How does a protein grip a surface where greasy side chains lie among charged ones, and helices run beside exposed strand? Covering nonpolar groups releases water, but covering a polar group costs energy unless it finds a new partner. That is the problem for a nanobody facing this site on a response regulator transcription factor from a Nitrososphaerota archaeon. All structures and binding outcomes here come from computation, and none was measured.

The target sequence is: MALDKPRVMIVLEDNDAITNLAGLLWLKSYEVYKASTAEECLSKISELGNRKIHVVIVSQQIALDGRAMLIVNLKRTNGETKILVVADEDTDKTKILDYGADEFTLKPISPENVADKLFMLLTREVVSDNR

The starting nanobody, our current lead, is: QVQLQESGGGLVQAGGSLRLSCAASGSISSSNPMGWYRQAPGKEREFVATIISARLLYYADSVKGRFTISRDNAKNTVYLQMNSLKPEDTAVYYCAVLDFSSGGSGRLAPYWGQGTQVTVSS

Backbone model:
């Protein structure tokens, strides 16, 4: 039948960033979820059962904490889930991708740039100018 | 519990104007994204306008330049000013808000108002 709405989980620290991103993704017909920590993210994904999260959007700080425990656990238990990291401008982006993240976007957070990256990850066709 | 009350609909001649209001109560604040959708008979509900924050406003292409969304934070009310109305704007207009008081799953879910009828006669 018709495709289900893409399900995305926002795991960020900044409440204004969460609000702006969630609002835009809601407008773009995403099913939006949020979690405050890596542990909460993993717990909520486990509780969703068959309703897999398609993309996790996570801050660099949370993504890399504990030797990237979130990225490693997501890839092991939910291998089809894509991981988009919101990275600091001065970080080594190769390290983020080497841990298994599928894509990154740079701070400061632009809801439109994140939405473009999400579209690319879900369709694998359109590449945003902001990489 | 979230409650949304739309008002301001009615019958208007083409080229006229209407102002819709949506008053929010309960746990909703001025920091929650709010918007307007509409549904004409036999058609699916469609996006009209959203105010996510003071600087993040979005409009459907079909209404750009004619409709303006705004928010009065003191009244916790969102408005839709509709100018240069056309017969194709005839629909039930729904207010929606994105509620951040998610349950255990973390899902952010929209709440919908009951709708207000806008009829534009030629």

Residues are numbered sequentially along each chain, not by an antibody scheme. Every swap is in the binder, and each candidate is built from and compared with the current lead.

What happens with serine 31 to threonine, glycine 35 to asparagine, isoleucine 52 to tyrosine and arginine 107 to glutamine? The candidate ranks far lower, with no reliable binding arrangement. In the lead, Ile52 in CDR2 rests on the target's helical Asn20, Gly23 and Leu24, while Arg107 in CDR3 forms a salt bridge with target Glu31. Tyrosine may crowd the helix, but no swap is isolated.

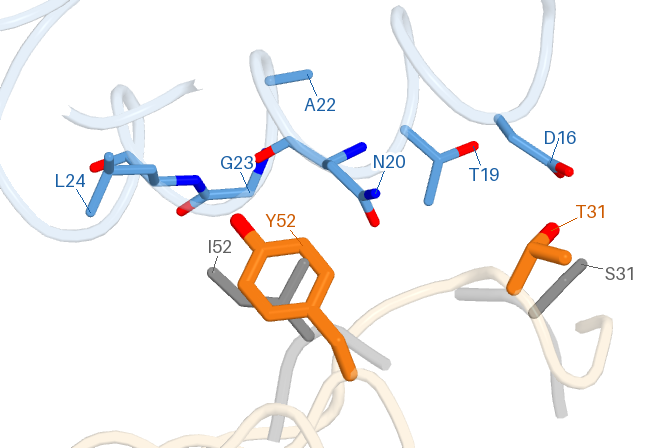
Isoleucine 52 to tyrosine and serine 31 to threonine, laid onto the earlier pose near target Thr19, Asn20 and Leu24, with old side chains gray, new ones orange and target residues blue. Dashes in these pictures mark polar contacts in a single prediction; the description keeps to bonds found in a majority of the models.

How does leucine 108 to alanine fare alone? It is predicted to be beneficial and becomes the current lead. This CDR3 position keeps its backbone hydrogen bond to the target's strand at Val32 but gives up contact with Lys34. The binder's Phe100 now reaches target Ile18, Val32 and Tyr33, although some contact with Trp26 is lost. The smaller side chain probably lets the loop settle differently.

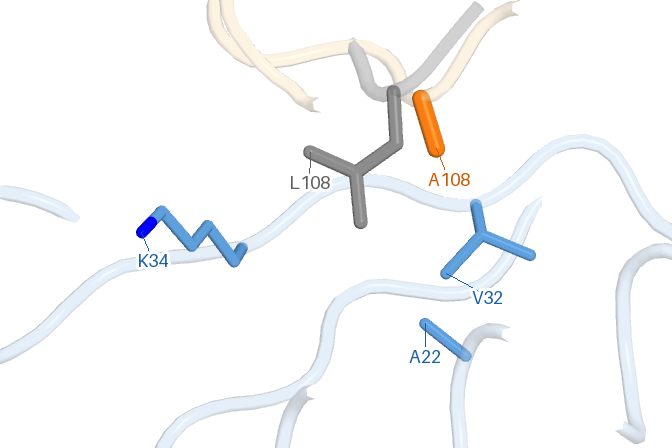
Leucine 108 to alanine, beside target Ala22, Val32 and Lys34.

What about isoleucine 52 to tyrosine, leucine 56 to phenylalanine, phenylalanine 100 to serine and glycine 106 to valine? Together they give a large predicted loss, and no dependable pose emerges. The binder's Phe100 bridges helix and strand, from target Ile18 and Ala22 to Val32, Tyr33 and Lys34. Serine could hardly fill that space, though the other swaps may also hurt.

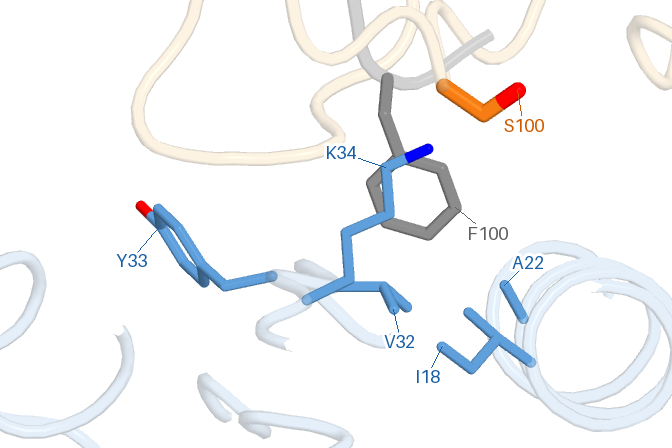
Phenylalanine 100 to serine, among target Ile18, Ala22, Val32, Tyr33 and Lys34.

And proline 33 to histidine, serine 53 to leucine, phenylalanine 100 to valine and arginine 107 to methionine? This set is predicted to be strongly damaging, leaving the placement uncertain. Valine is nonpolar but lacks the ring's reach. Histidine may also be too bulky where Pro33, in CDR1, meets target Thr19 and Gly23.

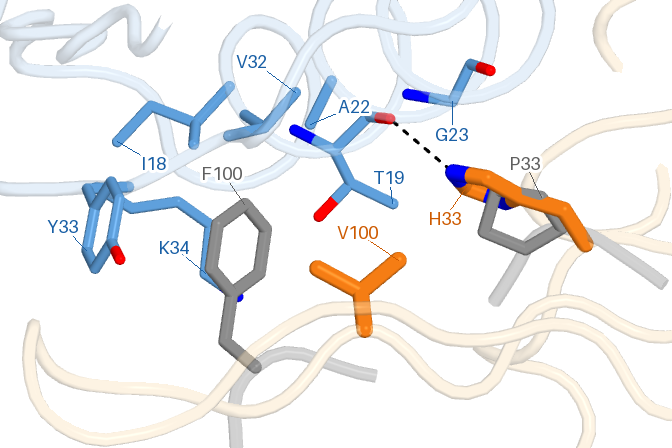
Phenylalanine 100 to valine and proline 33 to histidine, near target Thr19, Gly23, Val32 and Tyr33.

Where do proline 33 to arginine, phenylalanine 100 to leucine, glycine 106 to asparagine and proline 110 to serine leave the design? It ranks much lower and finds no credible pose. Besides the aromatic ring, it loses the binder's Pro110, which lies against target Trp26. Removing prolines and a glycine may also reshape the loops.

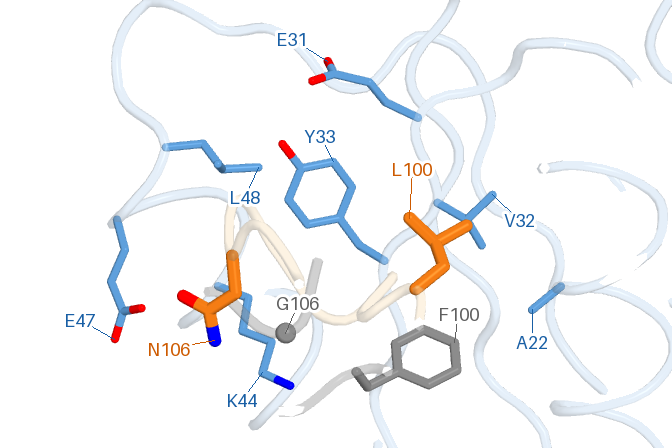
Phenylalanine 100 to leucine and glycine 106 to asparagine, laid onto the earlier pose near target Ala22, Val32, Tyr33 and Lys44.

What follows from isoleucine 52 to methionine, leucine 56 to asparagine and alanine 108 to serine? The predicted loss is large, and the modelled nanobody moves elsewhere. Its residues 52 and 56 leave the helix around target Asn20 for Phe119, and residue 108 loses its backbone bond to target Val32. These changes together may weaken the hold on the original site.

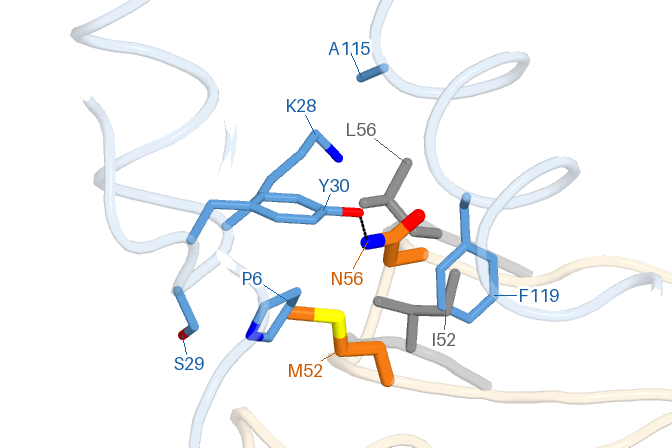
Isoleucine 52 to methionine and leucine 56 to asparagine, with the old binder laid onto the new pose near target Pro6, Tyr30 and Phe119.

How do isoleucine 52 to leucine, serine 101 to glycine and serine 105 to arginine compare? They are predicted to be deleterious. Leu52 touches the same target residues as isoleucine, position 101 still makes no lasting contact, and Arg105 only grazes target Tyr33 and Leu48. The contacts do not explain the drop.

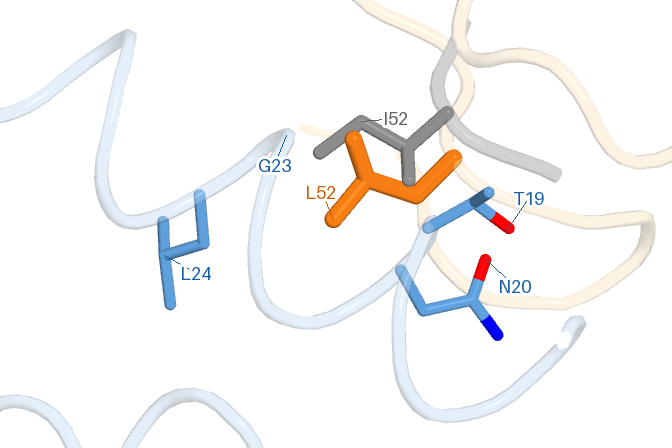
Isoleucine 52 to leucine, against target Asn20, Gly23 and Leu24.

Does glycine 104 to serine make a difference? It is predicted to be neutral, so the lead stays. This CDR3 glycine only brushes target Tyr33, whereas serine hydrogen bonds to target Glu47. Such a bond may simply replace ones that both partners made with water.

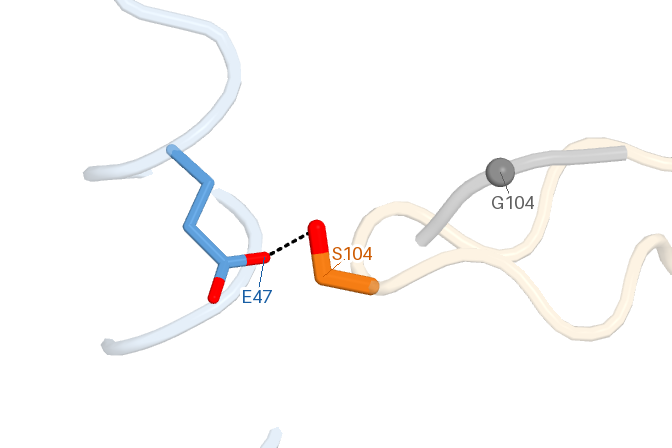
Glycine 104 to serine, with the old binder laid onto the new pose beside target Glu47.

What of the neighboring swap, serine 105 to threonine? It is predicted to be tolerated, ranking about level, and is not kept. Serine skims target Tyr33 and Lys44, while threonine, with its extra methyl group, settles against Tyr33, Glu47 and Leu48. Closer contact alone brings no clear gain.

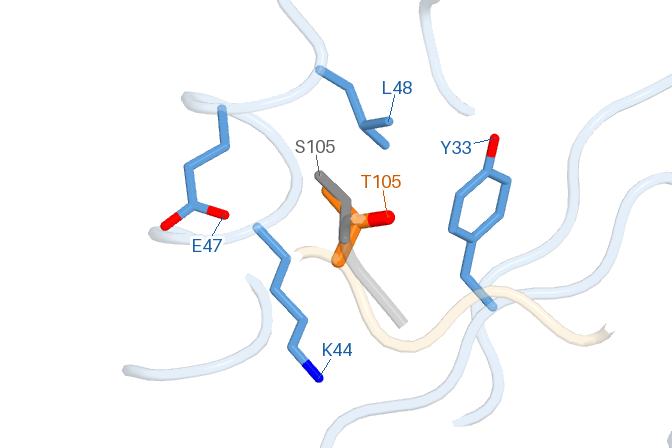
Serine 105 to threonine, among target Tyr33, Lys44, Glu47 and Leu48.

What comes of proline 33 to glycine, isoleucine 52 to phenylalanine, leucine 98 to valine and arginine 107 to aspartate? The candidate ranks far lower and cannot be placed with confidence. Glycine removes a side chain from target Thr19, phenylalanine adds bulk at the helix, and valine shortens a CDR3 residue touching target Trp26. Any could contribute.

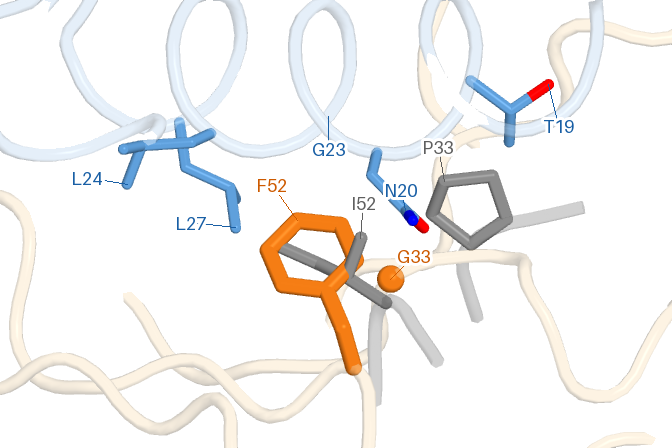
Isoleucine 52 to phenylalanine and proline 33 to glycine, near target Thr19, Asn20, Gly23 and Leu24.

How about serine 53 to glutamine, tyrosine 58 to phenylalanine, serine 105 to glutamate and alanine 108 to valine? They are predicted to be highly deleterious, with no trustworthy pose. Tyr58 in CDR2 covers target Leu24 and Leu27 and hydrogen bonds to Glu112, a bond that phenylalanine, lacking the hydroxyl, cannot make. The new Glu105 might also repel target Glu47.

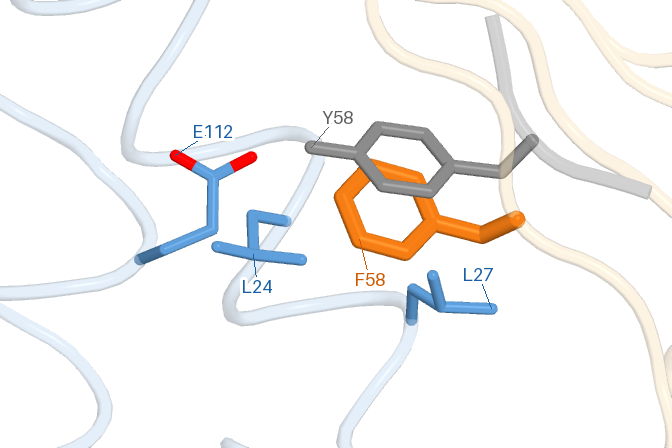
Tyrosine 58 to phenylalanine, beside target Leu24, Leu27 and Glu112.

What does alanine 108 to asparagine do by itself? It causes a large predicted loss, and the pose becomes unreliable. Alanine sits against target Val32, right where the two backbones pair. A polar amide is probably hard to bury there without a hydrogen-bonding partner.

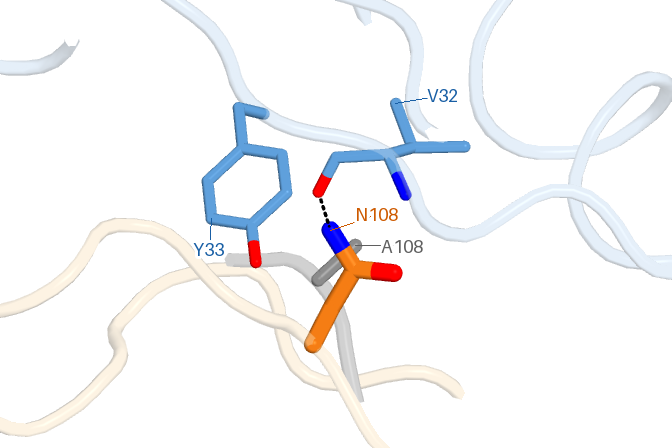
Alanine 108 to asparagine, near target Val32 and Tyr33.

And serine 105 to threonine with alanine 108 to leucine and alanine 109 to proline? This combination ranks much lower, with no settled arrangement. Threonine was tolerated alone, and leucine paired with target Val32 in the starting design. Suspicion falls on proline: Ala109 has no lasting target contact, but stiffening the backbone there could distort the adjacent pairing.

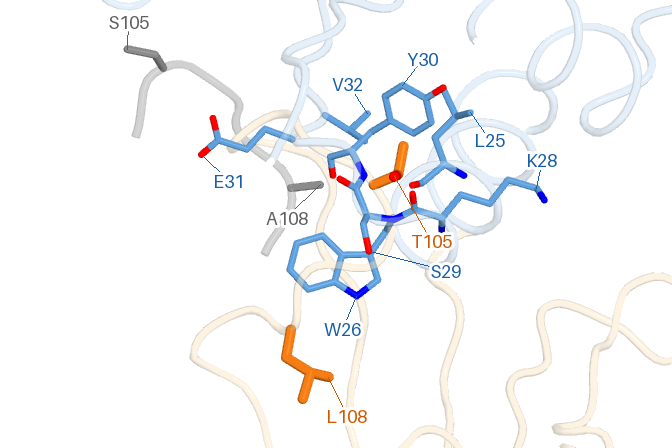
Alanine 108 to leucine and serine 105 to threonine, laid onto the earlier pose near target Trp26, Glu31 and Val32.

What is the effect of tyrosine 58 to valine, phenylalanine 100 to leucine, arginine 107 to leucine and proline 110 to arginine? They are predicted to be severely damaging, and no convincing complex forms. The binder loses aromatic rings at target Leu24 and Val32 and puts a charge where proline met Trp26. The blame cannot be divided.

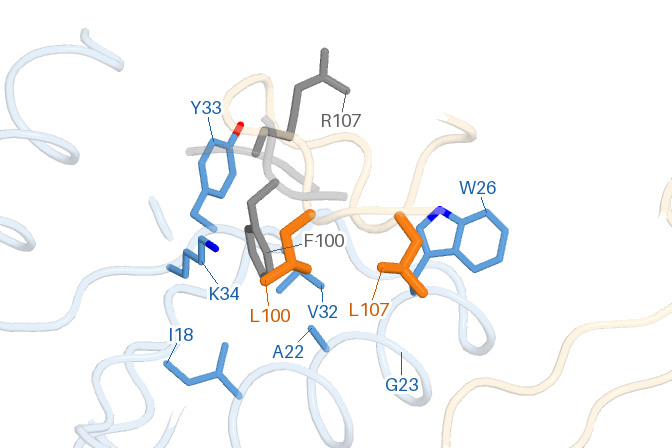
Phenylalanine 100 to leucine and arginine 107 to leucine, near target Ile18, Ala22, Val32 and Tyr33.

How do leucine 57 to isoleucine, serine 105 to threonine, arginine 107 to glutamate and alanine 108 to leucine fare? They are predicted to be advantageous and make the new lead. Leu108 keeps the backbone bond to target Val32 and now also touches Ala22 and Trp26, so leucine can fit here. Thr105 meets target Glu47 and Leu48, while Ile57 stays clear of the target. Glu107 lies against target Glu31 and Tyr33 despite the like charge. Added nonpolar contact may outweigh that repulsion, but no swap can claim the credit.

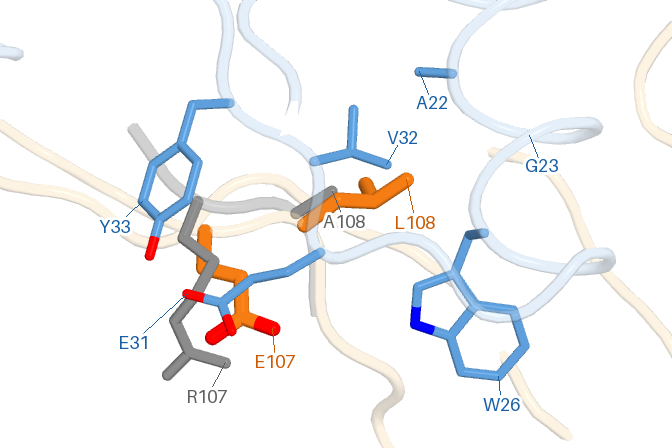
Alanine 108 to leucine and arginine 107 to glutamate, near target Ala22, Trp26, Glu31, Val32 and Tyr33.

What about isoleucine 28 to valine, aspartate 99 to serine and threonine 105 to valine? The result is a predicted gain, and all three carry forward. Val105 retains threonine's contacts with target Glu47 and Leu48, adds Tyr33 and Lys44, and makes a backbone hydrogen bond to Lys44. A methyl may suit this patch better than a hydroxyl. Positions 28 and 99 make no steady contact but could act through loop shape.

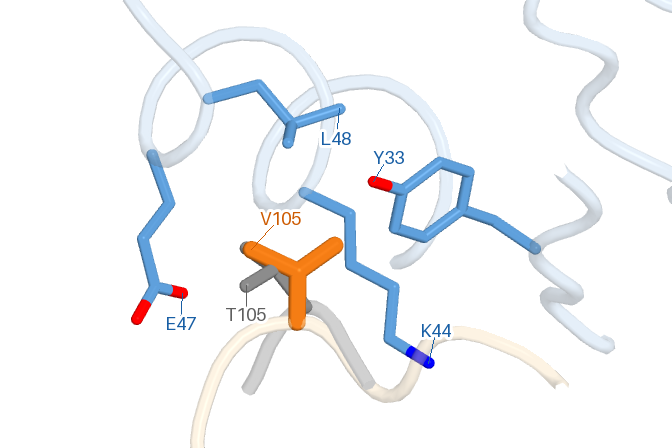
Threonine 105 to valine, among target Tyr33, Lys44, Glu47 and Leu48.

What happens with proline 33 to glutamine, leucine 56 to tryptophan, leucine 98 to proline and proline 110 to isoleucine? The candidate ranks far lower. Gln33 and Ile110 keep their respective contacts with target Thr19 and Trp26, and Trp56 adds target Ala17 to Asn20. Pro98, however, loses leucine's hold on target Trp26 and may bend CDR3, making it a plausible culprit.

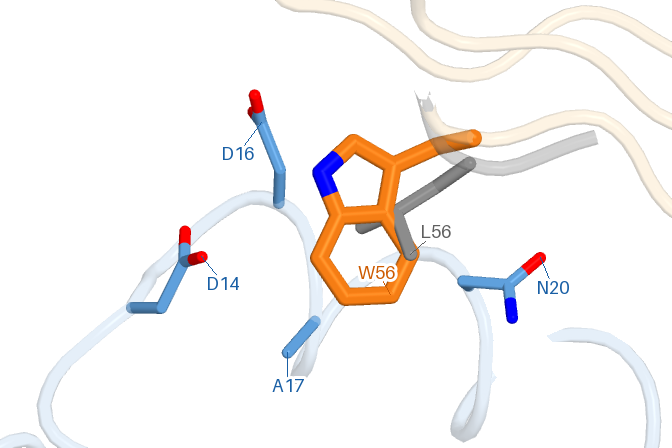
Leucine 56 to tryptophan, with the old binder laid onto the new pose near target Ala17 and Asn20.

How does glycine 106 to valine do alone? It is predicted to be strongly deleterious. Glycine hardly touches the target, whereas valine contacts target Lys34 and bonds to its backbone. Yet the binder's Val105 loses its bond to target Lys44, and Leu108 its packing against target Val32. Glycine's flexibility probably lets these neighbors sit well.

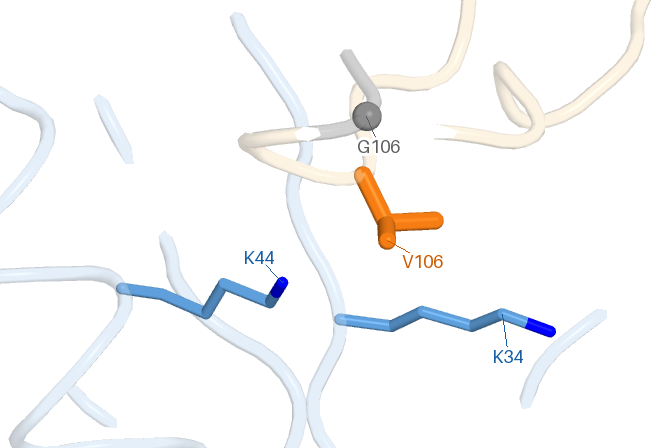
Glycine 106 to valine, near target Lys34 and Lys44.

The best design is therefore the lead carrying Val28, Ile57, Ser99, Val105 and Glu107, with Leu108 restored. It ranks far higher than the start, with a confidently predicted interface: QVQLQESGGGLVQAGGSLRLSCAASGSVSSSNPMGWYRQAPGKEREFVATIISARLIYYADSVKGRFTISRDNAKNTVYLQMNSLKPEDTAVYYCAVLSFSSGGVGELAPYWGQGTQVTVSS

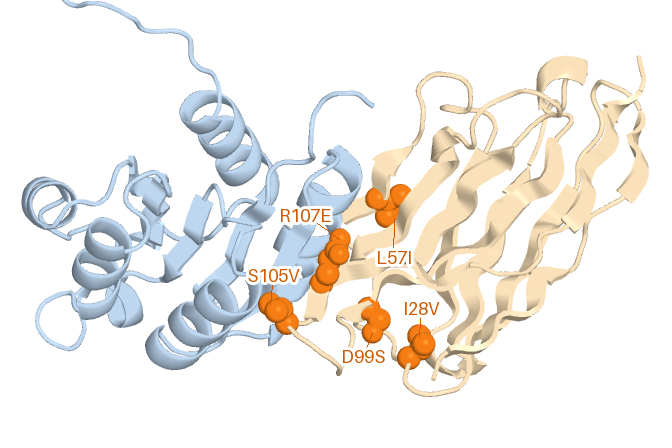
The final complex, with the target pale blue, the binder pale orange and side chains that differ from the start as orange spheres.

For this target, the predictions favor broad nonpolar coverage anchored by backbone pairing. In CDR3, that means aromatic Phe100 between the target's helix and strand, a small nonpolar residue such as valine at 105, glycine at 106, and leucine or alanine at 108, bonded to target Val32. The binder's Tyr37, Leu98 and Pro110 surround target Trp26. Its Pro33, Phe47, Ile52, Leu56 and Tyr58 cover the helix from target Thr19 to Leu27, with Tyr58 also bonding to Glu112. Position 107 needs no salt bridge.

The clearest things to avoid are asparagine at 108 and valine at 106, each predicted to be damaging alone. Combined swaps also argue, less firmly, against shrinking Phe100, placing aromatics at 52 or adding prolines to CDR3.